The target was a CMP/dCMP-type deaminase domain-containing protein from an unclassified member of the Rickettsiales, and the sequence used may represent a single domain of it.

Target sequence: MNLYQRLNDPMEFATEIAKKSFNEVDVPVACVIVNSKKELISYASNVVIKNNDATAHAEIEAIRKACKVVKNSKLHGMSLYVTLEPCIMCESAIYQARIKEVFFGAYNRNFRNIFKNIRHKYNYGQKKFQFFGGFKEEENSLLLKKYFKEVRKNNYS

The target site comprised strand residues (Lys38, Tyr81, Glu101, Phe103, Phe104 and Gln130 to Gly133), loop residues (Glu85, Tyr107, Lys128, Phe129, Gly134 and Phe135) and helix residues (Arg112, Lys116, Arg119, His120 and Glu138).

Starting sequence of the 66-residue minibinder: MDERIKEYAKSLAKKYKESPEKAKKSLRRFLEDNEISPEEIEELKEGLREELPESEVAELFEMLKQ

All structures and outcomes were computed, and none was tested experimentally. A script chose substitutions in the binder, and each design was compared with the reference, the best design up to that point. The first reference was the starting sequence, which could not be placed on the target with confidence.

## Design 1: Glu7→Gln

Once Glu7→Gln was introduced, the binder was predicted to be neither tighter nor weaker. The substitution removed a negative charge from the first helix while preserving side-chain length. Placement remained uncertain, so no contacts could be assigned, and Glu7 was retained.

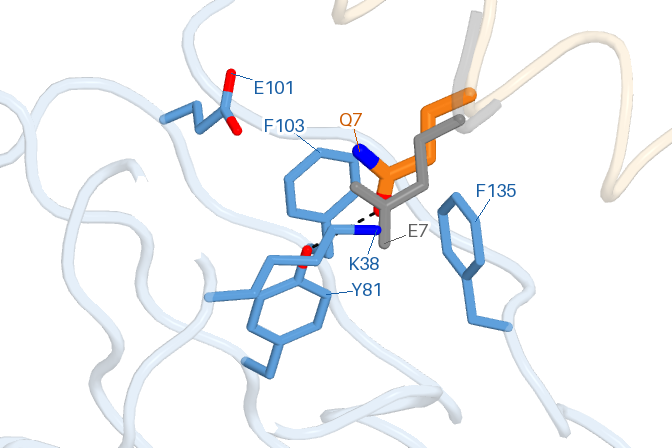
Glu7→Gln near target Lys38, Tyr81 and Phe103, with the old side chain in gray, the new one in orange and target residues in blue. Here and below, any dashes link polar atoms that lie close in one sampled model; the text goes by what most predictions agree on, which may be fewer bonds.

## Design 2: Glu35→Asp

With Glu35→Asp, predicted affinity stayed put. This shortened an acidic side chain in the loop after the binder's second helix. A reliable binding mode was still lacking, and the reference stood.

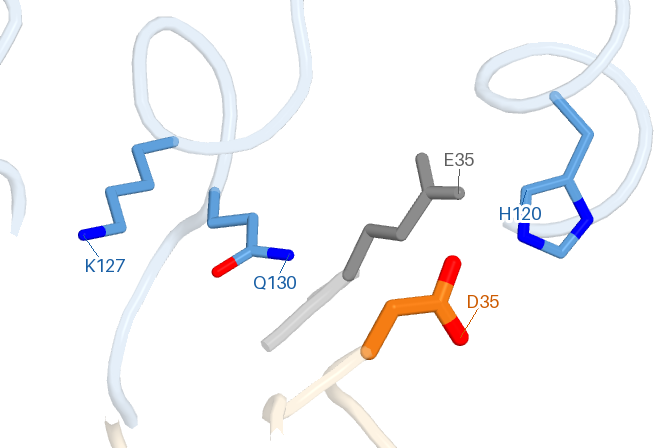
Glu35→Asp with target His120, Lys127 and Gln130.

## Design 3: Glu35→Tyr

Glu35→Tyr impaired predicted binding. It replaced the loop's carboxylate with a bulky, neutral aromatic ring. Neither version had a dependable position on the target, so contacts could not explain the decline. Tyr35 was discarded.

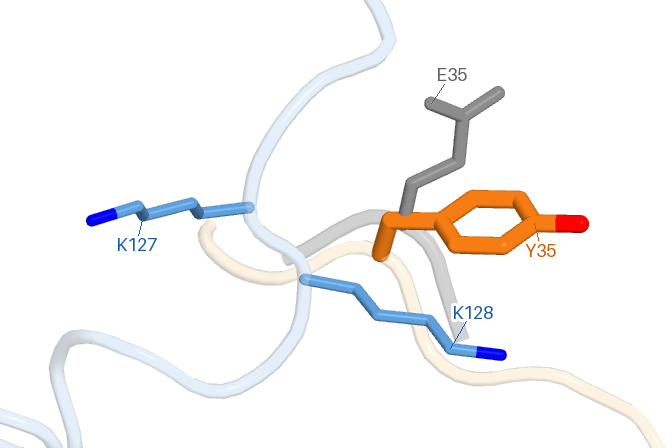
Glu35→Tyr with target Lys127 and Lys128.

## Design 4: Tyr8→Ile and Glu35→Arg

Tyr8→Ile together with Glu35→Arg weakened predicted affinity. The first exchanged an aromatic ring in the first helix for a branched aliphatic group, and the second reversed the charge in the loop. Placement was again unresolved, the effects could not be separated, and neither substitution was kept.

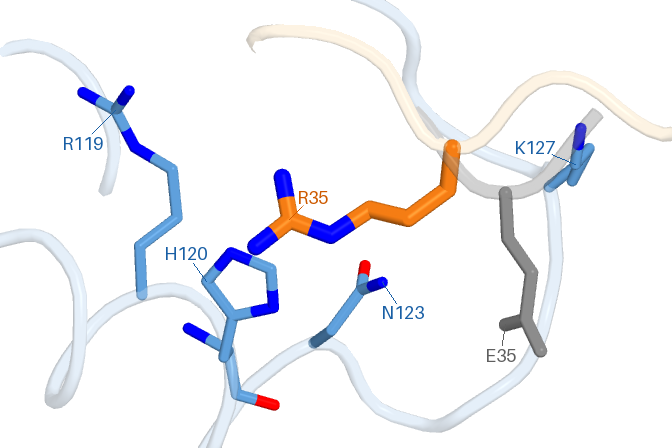
Glu35→Arg with target Arg119, His120, Asn123 and Lys127.

## Design 5: Arg29→His

Once Arg29→His was introduced, the model indicated a tighter binder. The previously ill-defined complex now had a credible arrangement, in which His29, in the second helix, lay against target Tyr107. A compact, largely neutral ring may have suited this aromatic neighbor, and removing a positive charge may have eased the approach to target Arg112. This design became the reference.

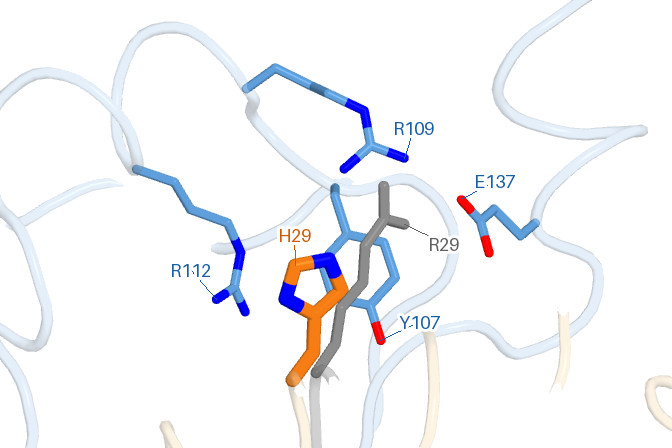
Arg29→His with target Tyr107, Arg109, Arg112 and Glu137.

## Design 6: Tyr8→Phe

With Tyr8→Phe, affinity was expected to remain about the same. Either ring, projecting from the first helix, rested against target Phe132 and Phe135, which suggested that the hydroxyl added little at this hydrophobic patch. The reference kept Tyr8.

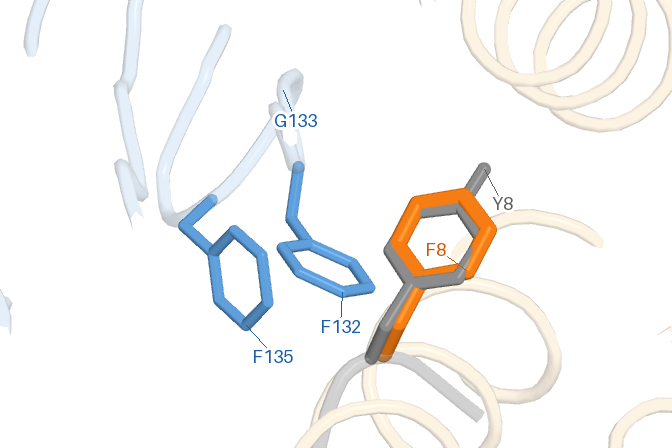
Tyr8→Phe with target Phe132, Gly133 and Phe135.

## Design 7: Arg4→Ala

Arg4→Ala greatly improved predicted binding. In the first helix, Arg4 had formed a hydrogen bond to target Ser79 and a salt bridge with Glu101, and had packed against Glu101, Phe103 and Phe132. Ala4 kept only the packing with Glu101 and Phe132. Elsewhere, binder Glu32 gained a salt bridge with target Arg112, while binder Asn34 stopped packing against target Phe131.

These contacts did not readily explain so large a gain. Possibly the small, helix-favoring alanine let the helix seat more comfortably than the long, flexible arginine had. This design became the reference.

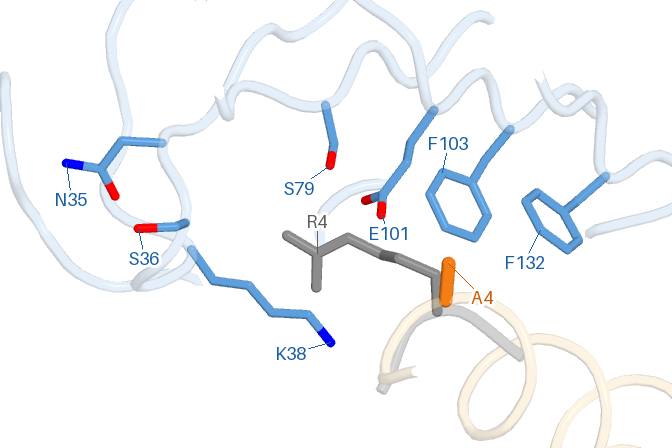
Arg4→Ala with target Ser79, Glu101, Phe103 and Phe132.

## Design 8: Asn34→Ala

Asn34→Ala sharply weakened predicted affinity. Asn34, in the loop just after the second helix, had hydrogen-bonded to the backbone of target Phe131, whereas Ala34 made no persistent contact. Binder His29 also lost its hydrogen bond and packing with target Arg112, and binder Asp33 lost its salt bridge with target Arg119. The amide therefore appeared to anchor the neighboring helix as well as the loop. Asn34 was retained.

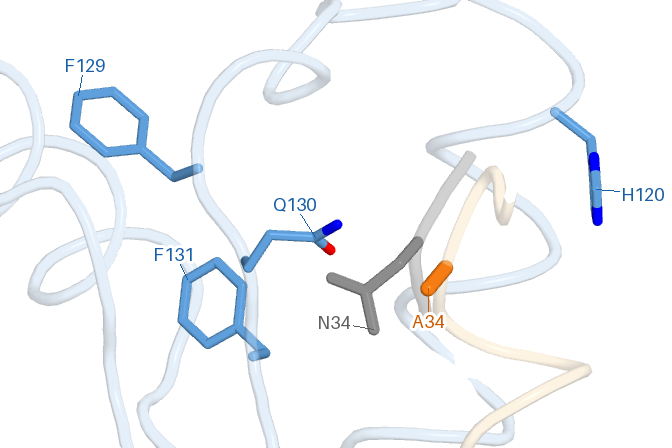
Asn34→Ala with target His120, Phe129, Gln130 and Phe131.

## Design 9: Phe30→Gly and Asp33→Ser

Once Phe30→Gly and Asp33→Ser were introduced, the binder was predicted to be much weaker. Both lay in the second helix. Phe30 had packed against target Phe132, a contact that glycine did not sustain. Asp33, although close to the like-charged target Glu85, had formed salt bridges with Arg112 and Arg119, which serine only grazed.

The salt bridge from binder Glu32 to target Arg112 and the hydrogen bond from binder Asn34 to the target backbone also disappeared. New contacts from binder Asp2, Glu35 and Ile36 to target Gln130, Phe131 and Phe132, respectively, did not compensate. Lost packing, lost charge pairing or a helix loosened by glycine could each have contributed. Neither substitution was kept.

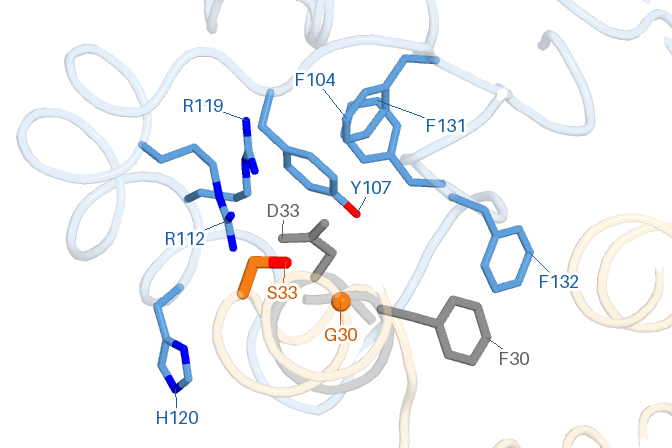
Phe30→Gly and Asp33→Ser with target Arg112, Arg119, Phe131 and Phe132.

## Design 10: Ser37→Glu

With Ser37→Glu, predicted affinity was essentially unchanged. Ser37, in the loop, had only brushed target Lys128, and glutamate found no lasting partner. Binder Glu32 lost its salt bridge with target Arg112, suggesting that this pairing was dispensable. The reference stood.

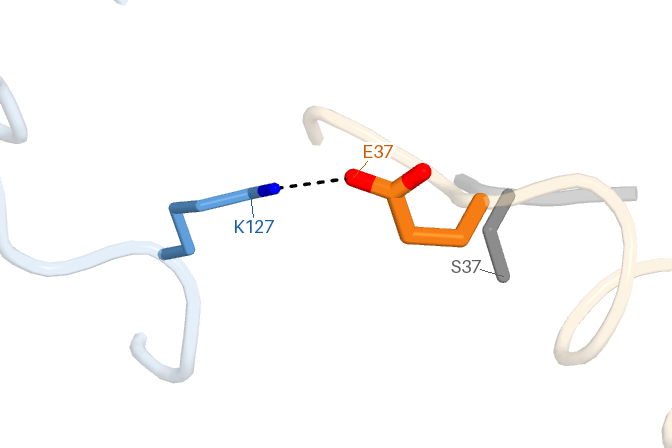
Ser37→Glu with target Lys127.

## Design 11: Asp2→Glu and Glu35→Asp

Asp2→Glu combined with Glu35→Asp did not move predicted binding. Asp2, near the binder's N terminus, had sat close to the like-charged target Glu101, and the backbone of Glu35 had hydrogen-bonded to target Lys128. Neither replacement held a stable contact, although binder Met1 gained a backbone hydrogen bond to target Glu101 and packing against Gln130. These changes may have been minor or may have offset one another. Neither substitution was carried forward.

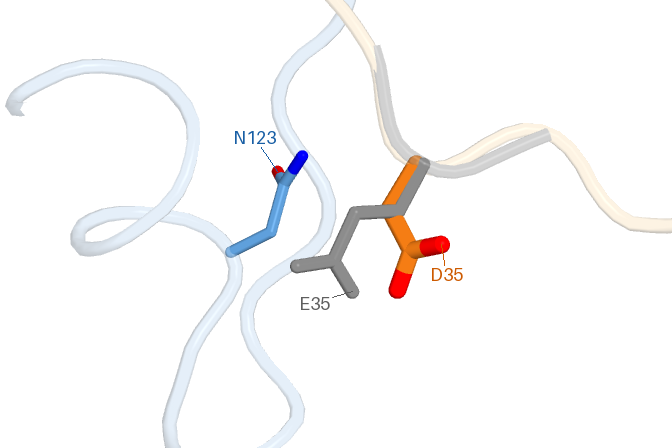
Glu35→Asp with target Asn123.

## Design 12: Ser11→Thr

Ser11→Thr left predicted affinity as it was. Both residues packed against target Phe135 from the first helix, and binder Asn34 regained its packing with target Phe131. The extra methyl group appeared to be accommodated without benefit, and Ser11 was retained.

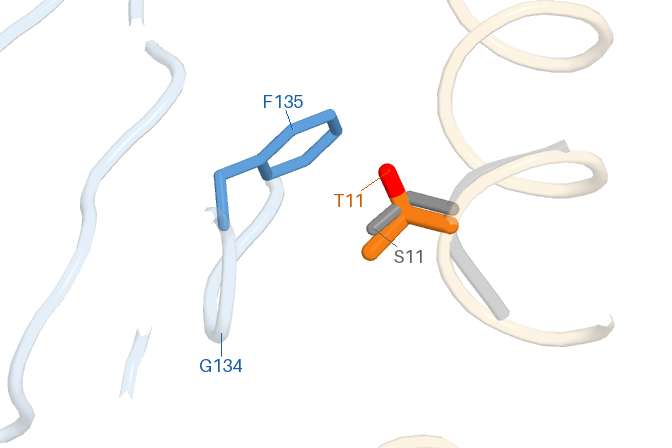
Ser11→Thr with target Gly134 and Phe135.

## Design 13: Asn34→Val

Once Asn34→Val was introduced, the modelled binder became far weaker. The hydrogen bond to the backbone of target Phe131 gave way to marginal contact with that residue. Binder Ala4 also lost its packing with target Glu101, and binder His29 its hydrogen bond to target Arg112. Valine is close to asparagine in size but, like alanine, has no side-chain hydrogen-bonding group, so the position seemed to need the polar amide more than bulk. Val34 was discarded.

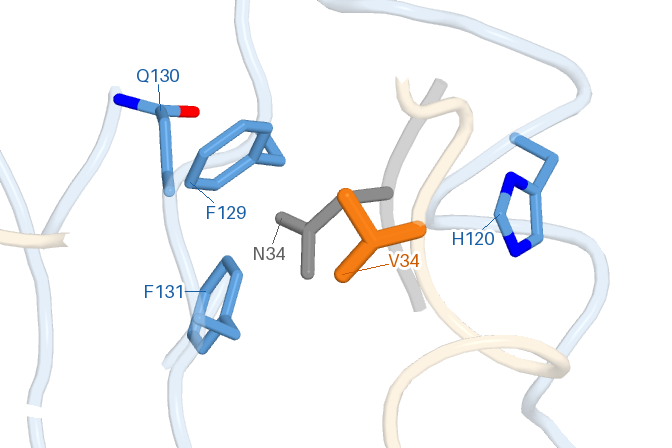
Asn34→Val with target His120, Phe129, Gln130 and Phe131.

## Design 14: Asp33→Pro

With Asp33→Pro, predicted affinity fell steeply. Asp33 had paired with target Arg112 and Arg119, but the proline variant could no longer be placed reliably at all. Proline removed the charge and probably distorted the end of the second helix, and either effect could have been responsible. Asp33 was retained.

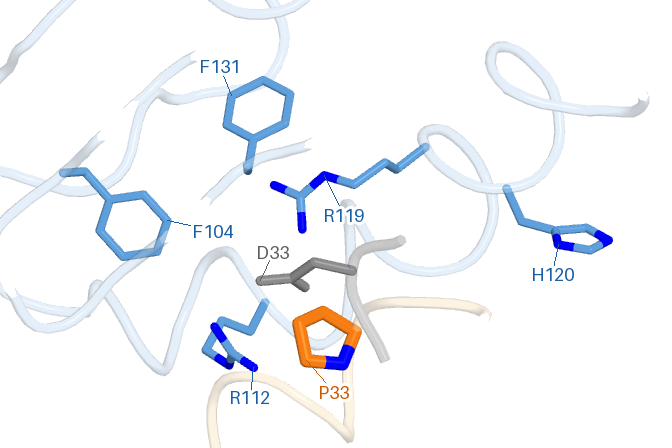
Asp33→Pro with target Phe104, Arg112, Arg119, His120 and Phe131.

## Design 15: Glu35→Asp

Glu35→Asp, made alone in the current reference, had no clear effect on predicted binding. The loop kept its hydrogen bond to target Lys128. Because that bond came from the binder's backbone, side-chain length presumably mattered little. The reference kept Glu35.

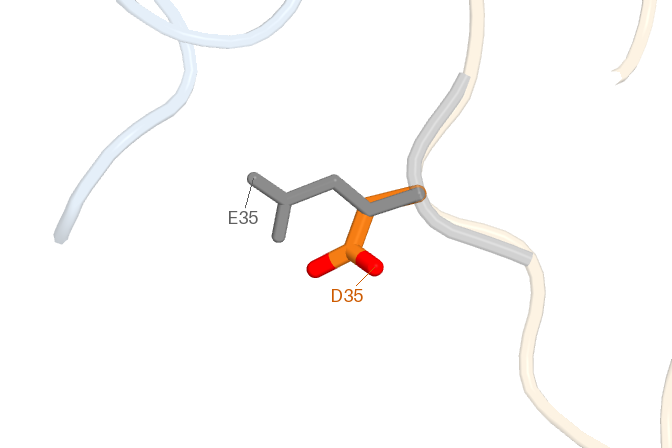
Glu35→Asp, with no target residue near enough to be drawn.

## Design 16: Tyr8→Phe and Ser26→Arg

Tyr8→Phe together with Ser26→Arg improved predicted affinity. Phe8 preserved the packing against target Phe132 and Phe135. In the second helix, Ser26 had only skimmed target Tyr107 and Gly133, whereas the longer Arg26 hydrogen-bonded to the backbone of Gly133 and lay against Gly134. Binder Asn34 regained packing with target Phe131, while binder Lys15 lost its hydrogen bond to the backbone of target Gly134 and its salt bridge with Glu137.

Tyr8→Phe had been neutral in an earlier reference, so Arg26 was the likelier source of the gain, perhaps because glycines leave the target backbone accessible. Arg26 was not tested alone, however. Both substitutions were kept.

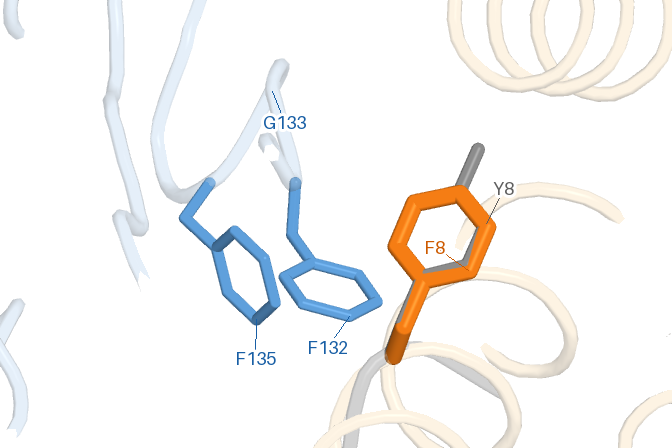
Tyr8→Phe with target Phe132, Gly133 and Phe135.

## Final design and requirements of the site

Design 16 was the best overall, carrying Arg4→Ala, Tyr8→Phe, Ser26→Arg and Arg29→His. It was predicted to bind far better than the starting design, and its interface was modelled with confidence.

Final sequence: MDEAIKEFAKSLAKKYKESPEKAKKRLRHFLEDNEISPEEIEELKEGLREELPESEVAELFEMLKQ

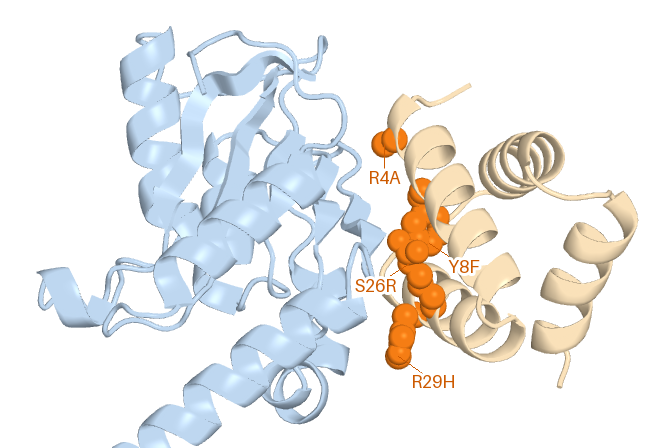
The final complex, with the target in pale blue, the binder in pale orange and side chains that differ from the start as orange spheres.

The predictions favored nonpolar cover for target Phe132 and Phe135, supplied by binder Ala4, Ile5, Phe8 and Phe30, with serine or threonine at position 11. Position 4 did better with a small side chain, and position 8 accepted either tyrosine or phenylalanine.

They also favored hydrogen bonds to the target backbone, most clearly from binder Asn34 to Phe131 and probably from binder Arg26 to Gly133. Beside the target's Tyr107, Arg112 and Arg119, the preferred binder residues were histidine at position 29 and, less cleanly established, an acid at position 33. Further salt bridges joined binder Glu7 to target Lys38, Lys15 and Lys22 to target Glu138, Glu32 to target Lys116, and Glu40 to target Lys128, although their individual value was not established.

The predictions argued against arginine at binder positions 4 and 29, alanine or valine at 34, proline at 33, and the joint removal of the Phe30 ring and Asp33 charge. Tyr35, and Arg35 paired with Ile8, were also disfavored, though only before the binder had a defined placement. The acidic substitutions tried at positions 2, 35 and 37 offered no predicted advantage.